The target is a phytoene/squalene synthase family protein from Hyphomicrobiales bacteria, possibly a single domain of it. The site is a mostly helical surface with an adjoining loop, where nonpolar side chains lie among polar and acidic ones.

Target sequence: MTHSSEALDPYIRQIRDADGDAERAAVLLTAPVFTLMRWRDVFTQHCRRAVFDEGVIYLDTLAHTLGQVRHRGNLAGTMGMASATTTLLGIIDRAGA

Starting binder, a nanobody (VHH): QLQLVESGGGLVQAGGSLRLSCTASGSVDLMGWFRQGPGKEREFVAYIVLNDGSTYYADSVKGRFTISRDNAKNTLYLQMNSLKSEDTAVYYCAAIAFRGGKMLRVWGKGTRVTVSS

Predicted starting complex, target first:
């Protein structure tokens, strides 16, 4: 029986069911920013349960970066975001998937 | 079979501009640019999340490079302005696509950019 209260958000379902950190990283990099921030606690919980610390860092860095952009009006101070993104891309690359 | 074809590389003098293109043969969820300079590791340049248009840049290219996409042509662009010798590299297009619940990662063959003084 399908629950009418919602299909679980497709990105939440995918990170929940992910078969490794490369897939978790790909979900975080491909999901819309609005979706990640709306459901930040849910994405973070799945990353923590998987012991995927790089994902938690990515989500925290994204949230911090968005606060800075709103206050400063540019992205020049987002060195943490570039590093966090590169870390997730590196995880995908090393998996060879 | 998903394929990526880059174009637009070449020789350009410092301070000049180039526009790289990457056309995907099918739908993708994320596209981006990487580069590998002489004697260096491959590094992230820029990427765009195709679902919402969010863009991210490496610090070394912010303010000089602009990533964009033509959805109708399934083509990713990298506009490179104020080029420096440090930008000399082979530039690779990369994409992530989910197919039947599996993640596919595809690389292009690369296009060479040489920035002369």
């Amino acid at each position: 029986m399908t629950h009418s209260s919602e299909a679980l958000d497709p990105y939440i379902r995918q990170i929940r069911d992910a078969d490794g950190d490369a897939e978790r990283a790909a979900v975080l990099l491909t999901a819309p920013v609005f979706t990640l921030m709306r459901w930040r606690d849910v994405f973070t919980q799945h990353c923590r349960r998987a012991v995927f610390d790089e994902g938690v860092i990515y989500l925290d860095t994204l949230a911090h970066t968005l606060g800075q952009v709103r206050h400063r009006g540019n992205l020049a101070g987002t060195m943490g975001m570039a590093s966090a993104t590169t870390t997730l891309l590196g995880i995908i690359d090393r998996a060879g998937a | 079979q998903l394929q990526l074809v880059e174009s637009g590389g070449g020789l350009v003098q410092a301070g000049g501009s180039l526009r790289l293109s990457c056309t995907a043969s099918g739908s993708v969820d994320l596209m981006g640019w990487f580069r590998q300079g002489p004697g260096k590791e491959r590094e992230f340049v820029a990427y765009i999340v195709l679902n919402d248009g969010s863009t991210y840049y490496a610090d070394s290219v912010k303010g000089r490079f602009t990533i964009s996409r033509d959805n109708a042509k399934n083509t990713l662009y990298l506009q490179m302005n104020s080029l420096k010798s440090e930008d000399t590299a082979v530039y690779y297009c990369a994409a992530i696509a989910f197919r039947g619940g599996k993640m596919l990662r595809v690389w292009g063959k690369g296009t060479r950019v040489t920035v002369s003084s």

All structures and effects on binding here come from computation, not experiment. Residues are numbered sequentially along each chain, without an antibody numbering scheme.

At the start, binder D29, L30 and V49 gather around target T30, while binder N51 and D52 hydrogen-bond to target Y11 and the V33 backbone, respectively. The binder's framework aromatics F34, F44 and Y47 together cover target T85 and L89. In its third hypervariable loop (CDR3), I96, F98 and M103 surround target A26, and R105 forms a salt bridge with target D93. Each trial mutates the baseline, meaning the best design so far.

Trial 1. Does K102R weaken or strengthen the predicted association with the target?

Result: It does neither, and the baseline stands. This CDR3 position keeps its positive charge, and neither lysine nor arginine holds a lasting contact with the target.

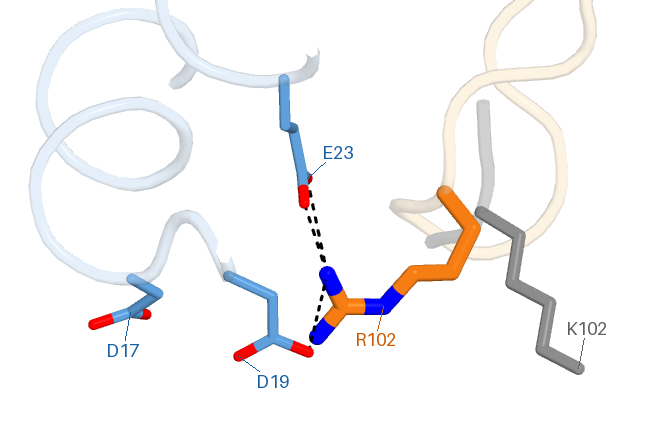
K102R near target D17, D19 and E23, with the old side chain gray, the new one orange and target residues blue. These views use one predicted model apiece and draw its polar contacts as dashes; the text goes by what most predictions agree on, which may be fewer bonds.

Trial 2. In which direction does L30V/N51D/D52K push predicted binding?

Result: Downward, so the set is dropped. The mutations shorten the CDR1 leucine lying against target L29 and T30 and replace the two CDR2 residues that hydrogen-bond to target Y11 and V33. The variant cannot be placed reliably on the target, and no single mutation can be blamed.

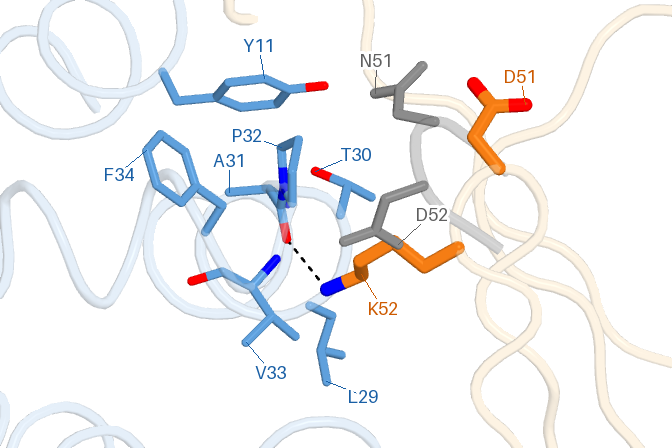
N51D and D52K beside target Y11 and L29 through F34.

Trial 3. Would Y47M be expected to bind any differently from the baseline?

Result: No, essentially no differently, and Y47 stays. The framework tyrosine rests on target T85, whereas methionine also reaches target L29 and L89. A flexible nonpolar chain seems an adequate substitute, but the added contacts bring no advantage.

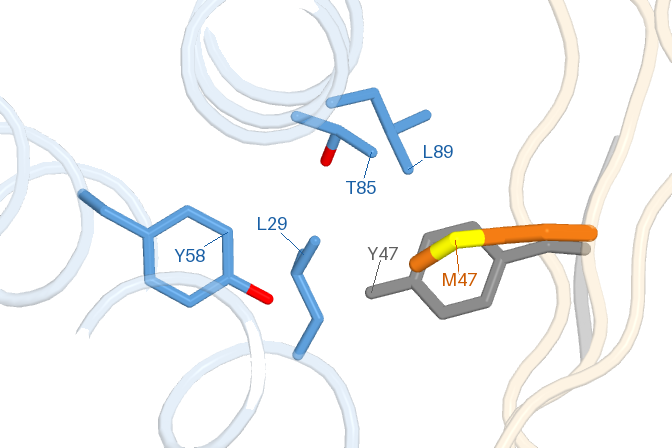
Y47M with target L29, Y58, T85 and L89.

Trial 4. Does N51S/D52I/K102R weaken or strengthen the modelled association?

Result: It strengthens it greatly and becomes the baseline. Binder position 51 trades its contacts with target Y11 and P32 for packing against T30 and a hydrogen bond to the L29 backbone. Position 52 gives up its bond to target V33 to lie against L75 and T85, while binder R102 stays free. The binder shifts, bringing its F34, V49 and Y56 onto target D93, L89 and T86, respectively. The new seating may explain the gain, but the mutations' separate shares are unknown.

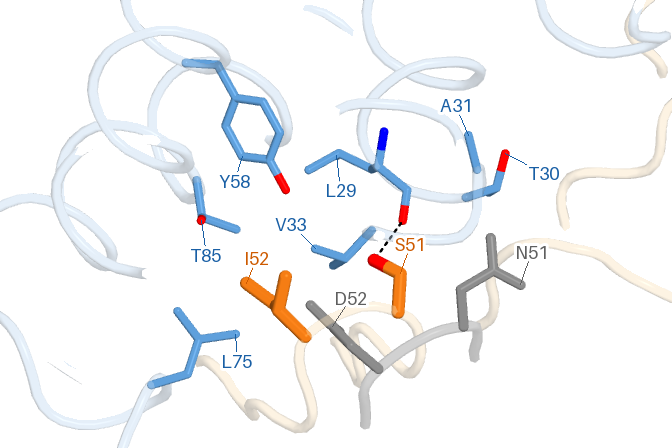
N51S and D52I near target L29, T30, L75 and T85, with the earlier binder overlaid on the variant's pose.

Trial 5. In which direction does R105L push computed binding?

Result: Sharply downward, and R105 stays. The arginine hydrogen-bonds to the backbone of target I92 and leans on target G96. A leucine side chain cannot donate that bond and may suit this acidic neighborhood poorly, although the variant yields no trustworthy pose to check.

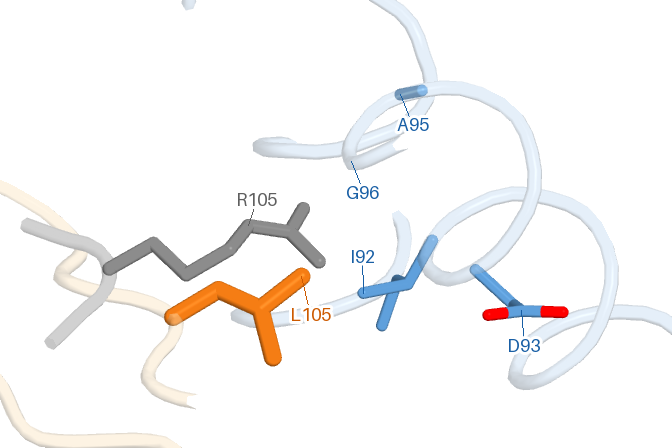
R105L with target I92, D93, A95 and G96.

Trial 6. Would S51N/T55I/R105Q be predicted to bind any differently from the baseline?

Result: Yes, far more weakly, so none is kept. Binder S51 and R105 bond to the target backbone at L29 and I92, while binder T55 has no regular partner. Disturbing both bonds together may be the cost, but the variant's placement is too uncertain to tell.

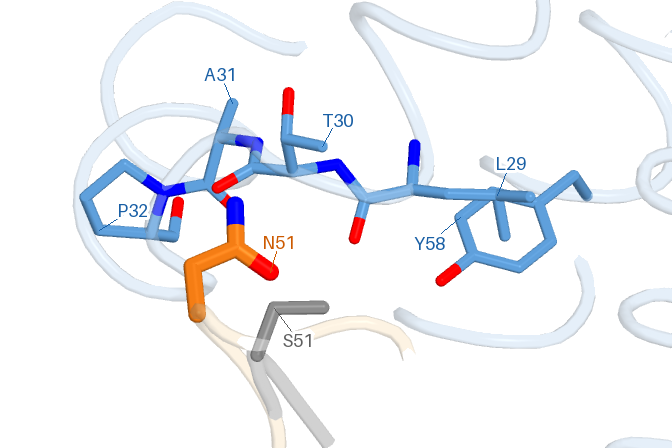
S51N near target L29 through P32 and Y58, with the variant overlaid on the earlier pose.

Trial 7. Does G53N weaken or strengthen the predicted association?

Result: It strengthens it, and N53 joins the baseline. The CDR2 glycine grazes target A76, and asparagine only grazes target N74. Binder V49 and I52 also lose their packing on target L89 and T85, so the contacts do not explain the gain.

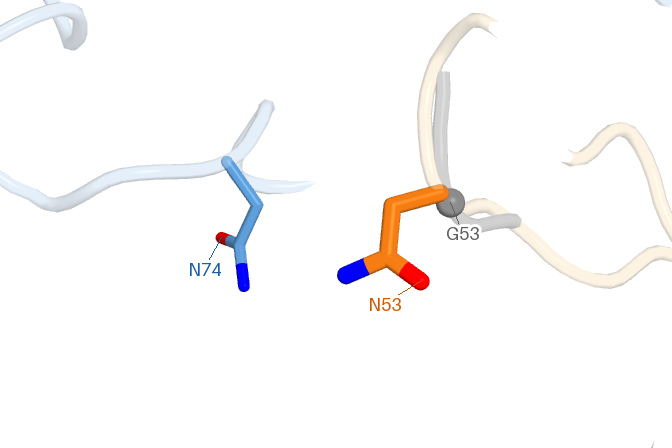
G53N beside target N74.

Trial 8. In which direction does F98W push modelled binding?

Result: Upward, and W98 is carried forward. Tryptophan keeps phenylalanine's contacts with target Q14, E23, A26 and V27 and adds a hydrogen bond to target T30. An aromatic ring with an NH donor plausibly suits this partly polar patch. Nearby changes may contribute: binder R102 gains a salt bridge to target E23 and a bond to the D17 backbone, though binder G101 loses its backbone bond to target Q14.

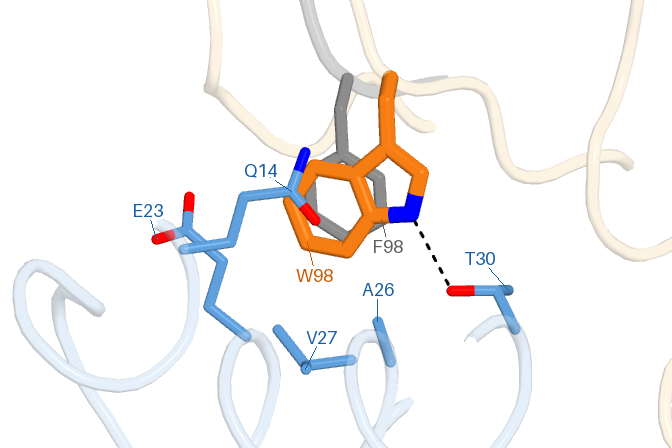
F98W among target Q14, E23, A26, V27 and T30.

Trial 9. Would D29E/Y56T/W98S be expected to bind any differently from the baseline?

Result: Yes, much more weakly, and the set is discarded. Binder position 29 still meets target T30. Threonine at 56 touches target L89 in place of A82, T85 and T86, and serine at 98 offers only a hydrogen bond to target Q14. Losing two broad aromatic surfaces is the likely cause, though neither loss is tested alone.

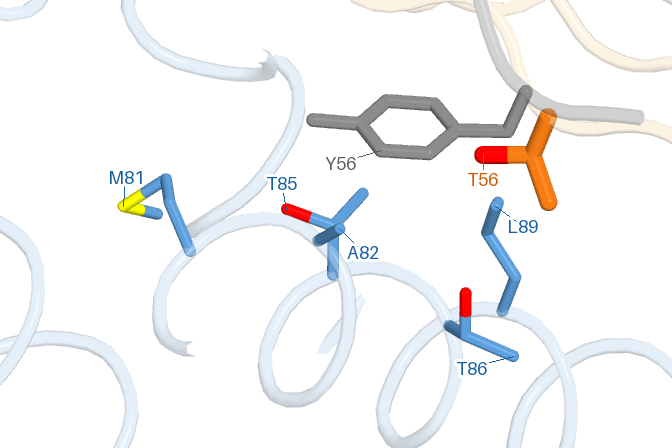
Y56T with target M81, A82, T85, T86 and L89.

Trial 10. Does M103Y weaken or strengthen the computed association?

Result: It weakens it, so M103 remains. Methionine lies against target A22, E23 and A26, with its backbone bonded to E23. Tyrosine hydrogen-bonds to target Q14 and T30 and covers A26 and V27, but binder W98 loses its hold on target A26, V27 and T30. The two rings appear to compete for one patch.

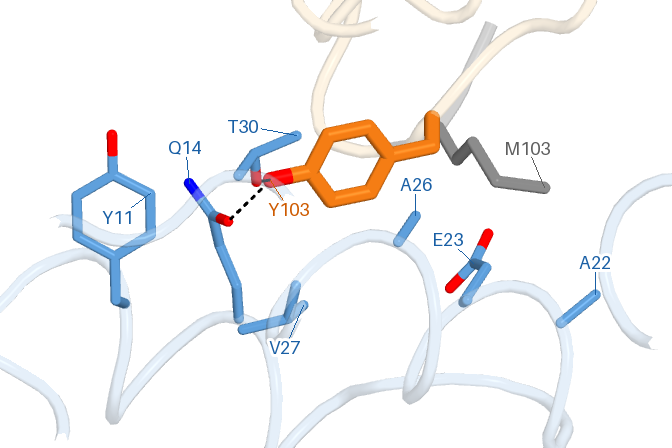
M103Y among target Q14, A22, E23, A26, V27 and T30.

Trial 11. In which direction does M103R push predicted binding?

Result: Steeply downward, leaving the baseline unchanged. Arginine touches target E23 and bonds to the backbone of target A97, but abandons target A22 and A26. Binder R102 also loses its links to target D17 and E23. A charged group is probably a poor replacement for methionine over these alanines.

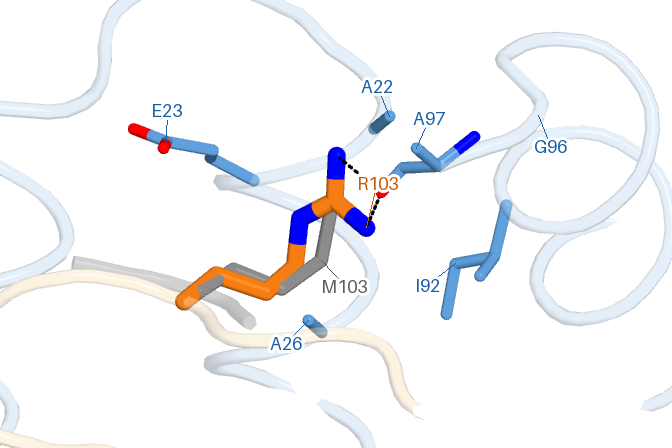
M103R with target A22, E23, A26 and A97.

Trial 12. Would S51M be predicted to bind any differently from the baseline?

Result: Yes, more weakly, and S51 is retained. Methionine spreads over target T30, A31 and P32 but lacks serine's hydrogen bond to the backbone of target L29. A small polar group seems to serve this exposed backbone better than extra nonpolar bulk.

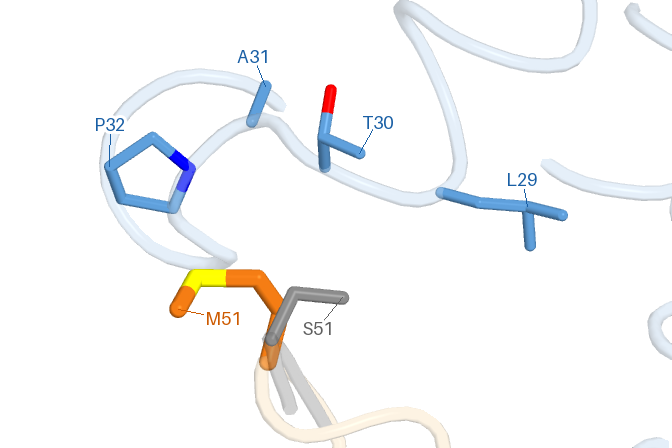
S51M beside target L29, T30, A31 and P32.

Trial 13. Does Y47D weaken or strengthen the modelled association?

Result: It weakens it severely, so Y47 stays. The tyrosine now rests on target L89, and no dependable pose emerges with aspartate. Since methionine is tolerated in trial 3, the likely problem is putting a short, charged side chain against nonpolar surface, with acidic target D93 nearby.

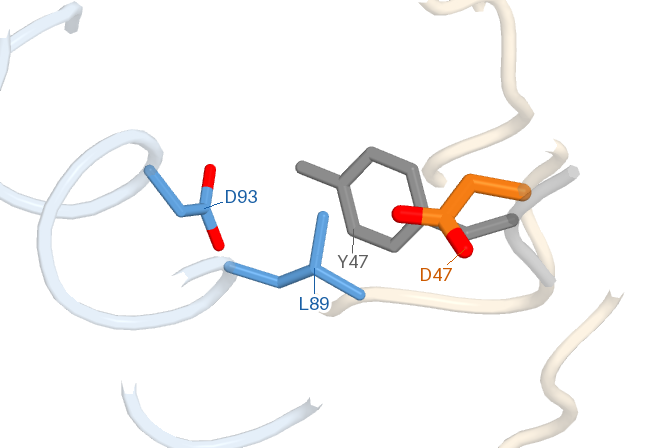
Y47D near target L89 and D93, with the variant overlaid on the earlier pose.

Trial 14. In which direction does R105Q push computed binding?

Result: Downward, and the mutation is dropped. In this baseline arginine only brushes target I92 and D93, whereas glutamine hydrogen-bonds to the target backbone at I92 and G96. Those contacts do not explain the decline. It may reflect the lost positive charge near target D93, or binder V49 parting from target L89.

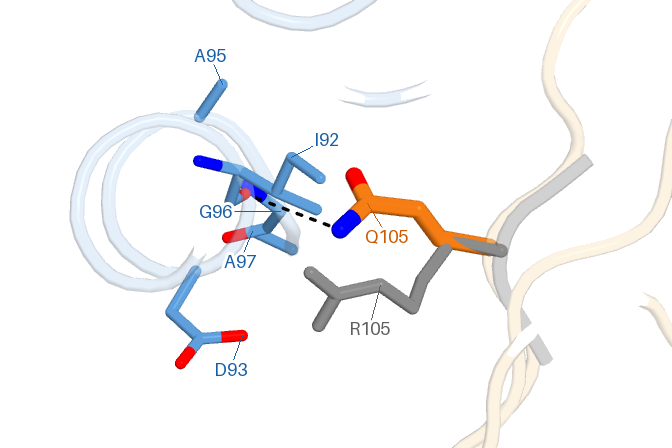
R105Q with target I92, D93 and A95 through A97.

Trial 15. Would I52D be expected to bind any differently from the baseline?

Result: Yes, more strongly, and the starting aspartate returns to the baseline. Isoleucine by now only skims the target, whereas aspartate sits against target P32 and accepts a hydrogen bond from the V33 backbone. The binder shifts: its L30 moves from target L89 to L29, its F34 from target D93 to L89, and its F44 gains target T85. A well-placed polar anchor seems worth more here than loose nonpolar contact.

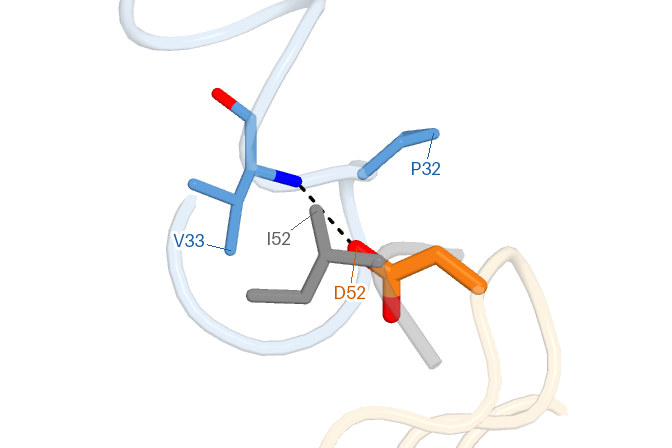
I52D beside target P32 and V33, with the earlier binder overlaid on the variant's pose.

Trial 16. Does G101N/M103L/R105S weaken or strengthen the predicted association?

Result: It weakens it greatly, and the baseline holds. Binder position 101 remains peripheral. Leucine at 103 keeps target A26 but misses A22 and I92, and serine at 105 forfeits the salt bridge to target D93. Binder F44 and Y47 also come away from target L89. These losses probably add up, though their individual weights are unknown.

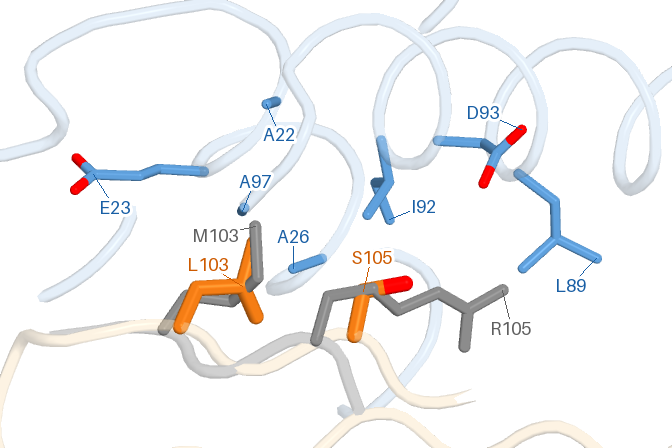
M103L and R105S with target A22, A26, L89, I92 and D93.

Trial 17. In which direction does M103Y push modelled binding now that the baseline carries D52?

Result: Far downward, and M103 is kept. Tyrosine retains target A26 and bonds to T30, but gives up methionine's reach to target A22 and I92. Binder I96 loses target T30, again suggesting that the ring gains a contact at a neighbor's expense.

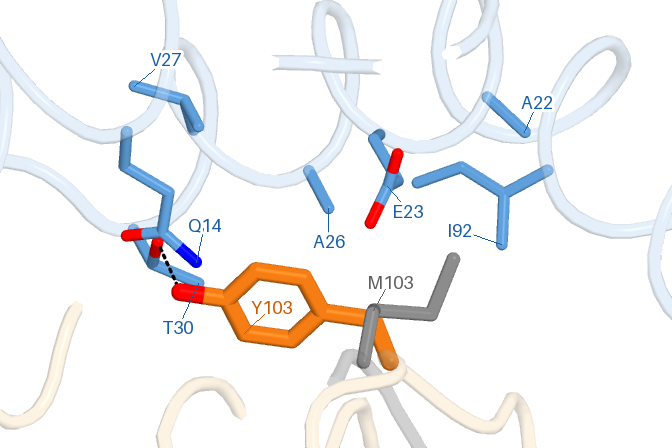
M103Y among target A22, A26, T30 and I92.

Trial 18. Would G101Y be predicted to bind any differently from the baseline?

Result: No, about the same, so G101 stays. Glycine hardly meets target Q14 and E23. Tyrosine settles against that glutamine, and binder R105 picks up target A97. This part of CDR3 apparently has room for a ring but gains little from one.

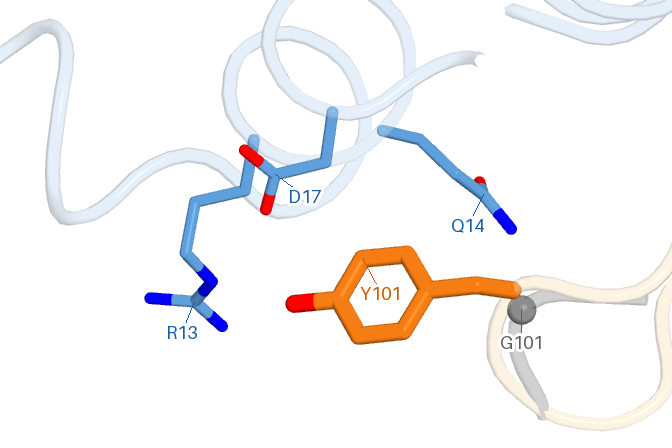
G101Y beside target R13, Q14 and D17.

Trial 19. Does D52P weaken or strengthen the computed association?

Result: It weakens it drastically, and D52 remains. Proline loses the contact with target P32 and the bond to the V33 backbone. The binder shifts, its V49 and S51 release target T30, and new CDR3 links to target D17 and E23 fail to compensate. Proline has no side-chain acceptor, and its rigid ring may also distort CDR2.

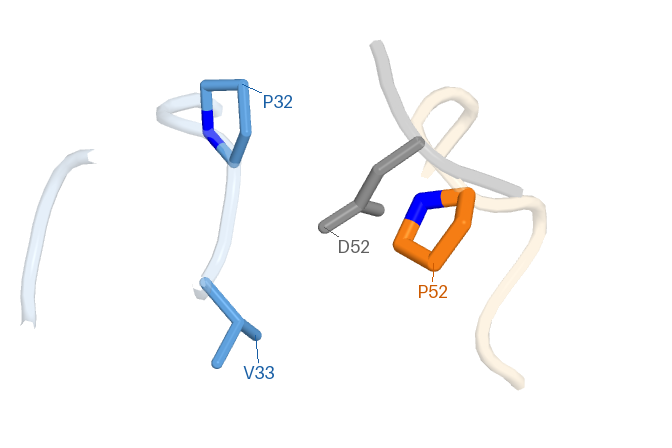
D52P beside target P32 and V33.

The best design overall comes from trial 15. It carries N51S/G53N/F98W/K102R relative to the start and is predicted to bind far more strongly, with a confidently modelled interface.

Final sequence: QLQLVESGGGLVQAGGSLRLSCTASGSVDLMGWFRQGPGKEREFVAYIVLSDNSTYYADSVKGRFTISRDNAKNTLYLQMNSLKSEDTAVYYCAAIAWRGGRMLRVWGKGTRVTVSS

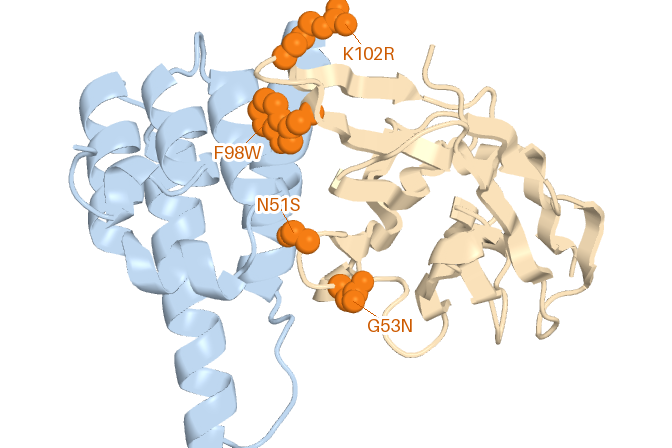
The final complex, with the target pale blue, the binder pale orange and the side chains that differ from the start as orange spheres.

Against this target, the predictions favor a CDR3 with W98 covering target Q14, A26 and V27 while hydrogen-bonding to T30, a flexible nonpolar M103 spanning target A22, A26 and I92, and a positive R105 beside target D93. In CDR2 they favor short polar side chains that engage the target backbone: S51 at target T30 and D52 at target V33. Binder N53 is also favored, for reasons the contacts leave unclear. The framework's F34, F44 and Y47 supply nonpolar cover over target T85 and L89, with methionine tolerated at 47. Binder positions 101 and 102 are indifferent to the single mutations tried.

The predictions argue against aspartate at binder position 47, methionine at 51, proline or isoleucine at 52, tyrosine or arginine at 103, and uncharged replacements at 105. Removing the rings at 56 and 98 together also looks costly. Added contacts are best judged by what they displace, especially around target A26 and T30, where several binder side chains share a small surface.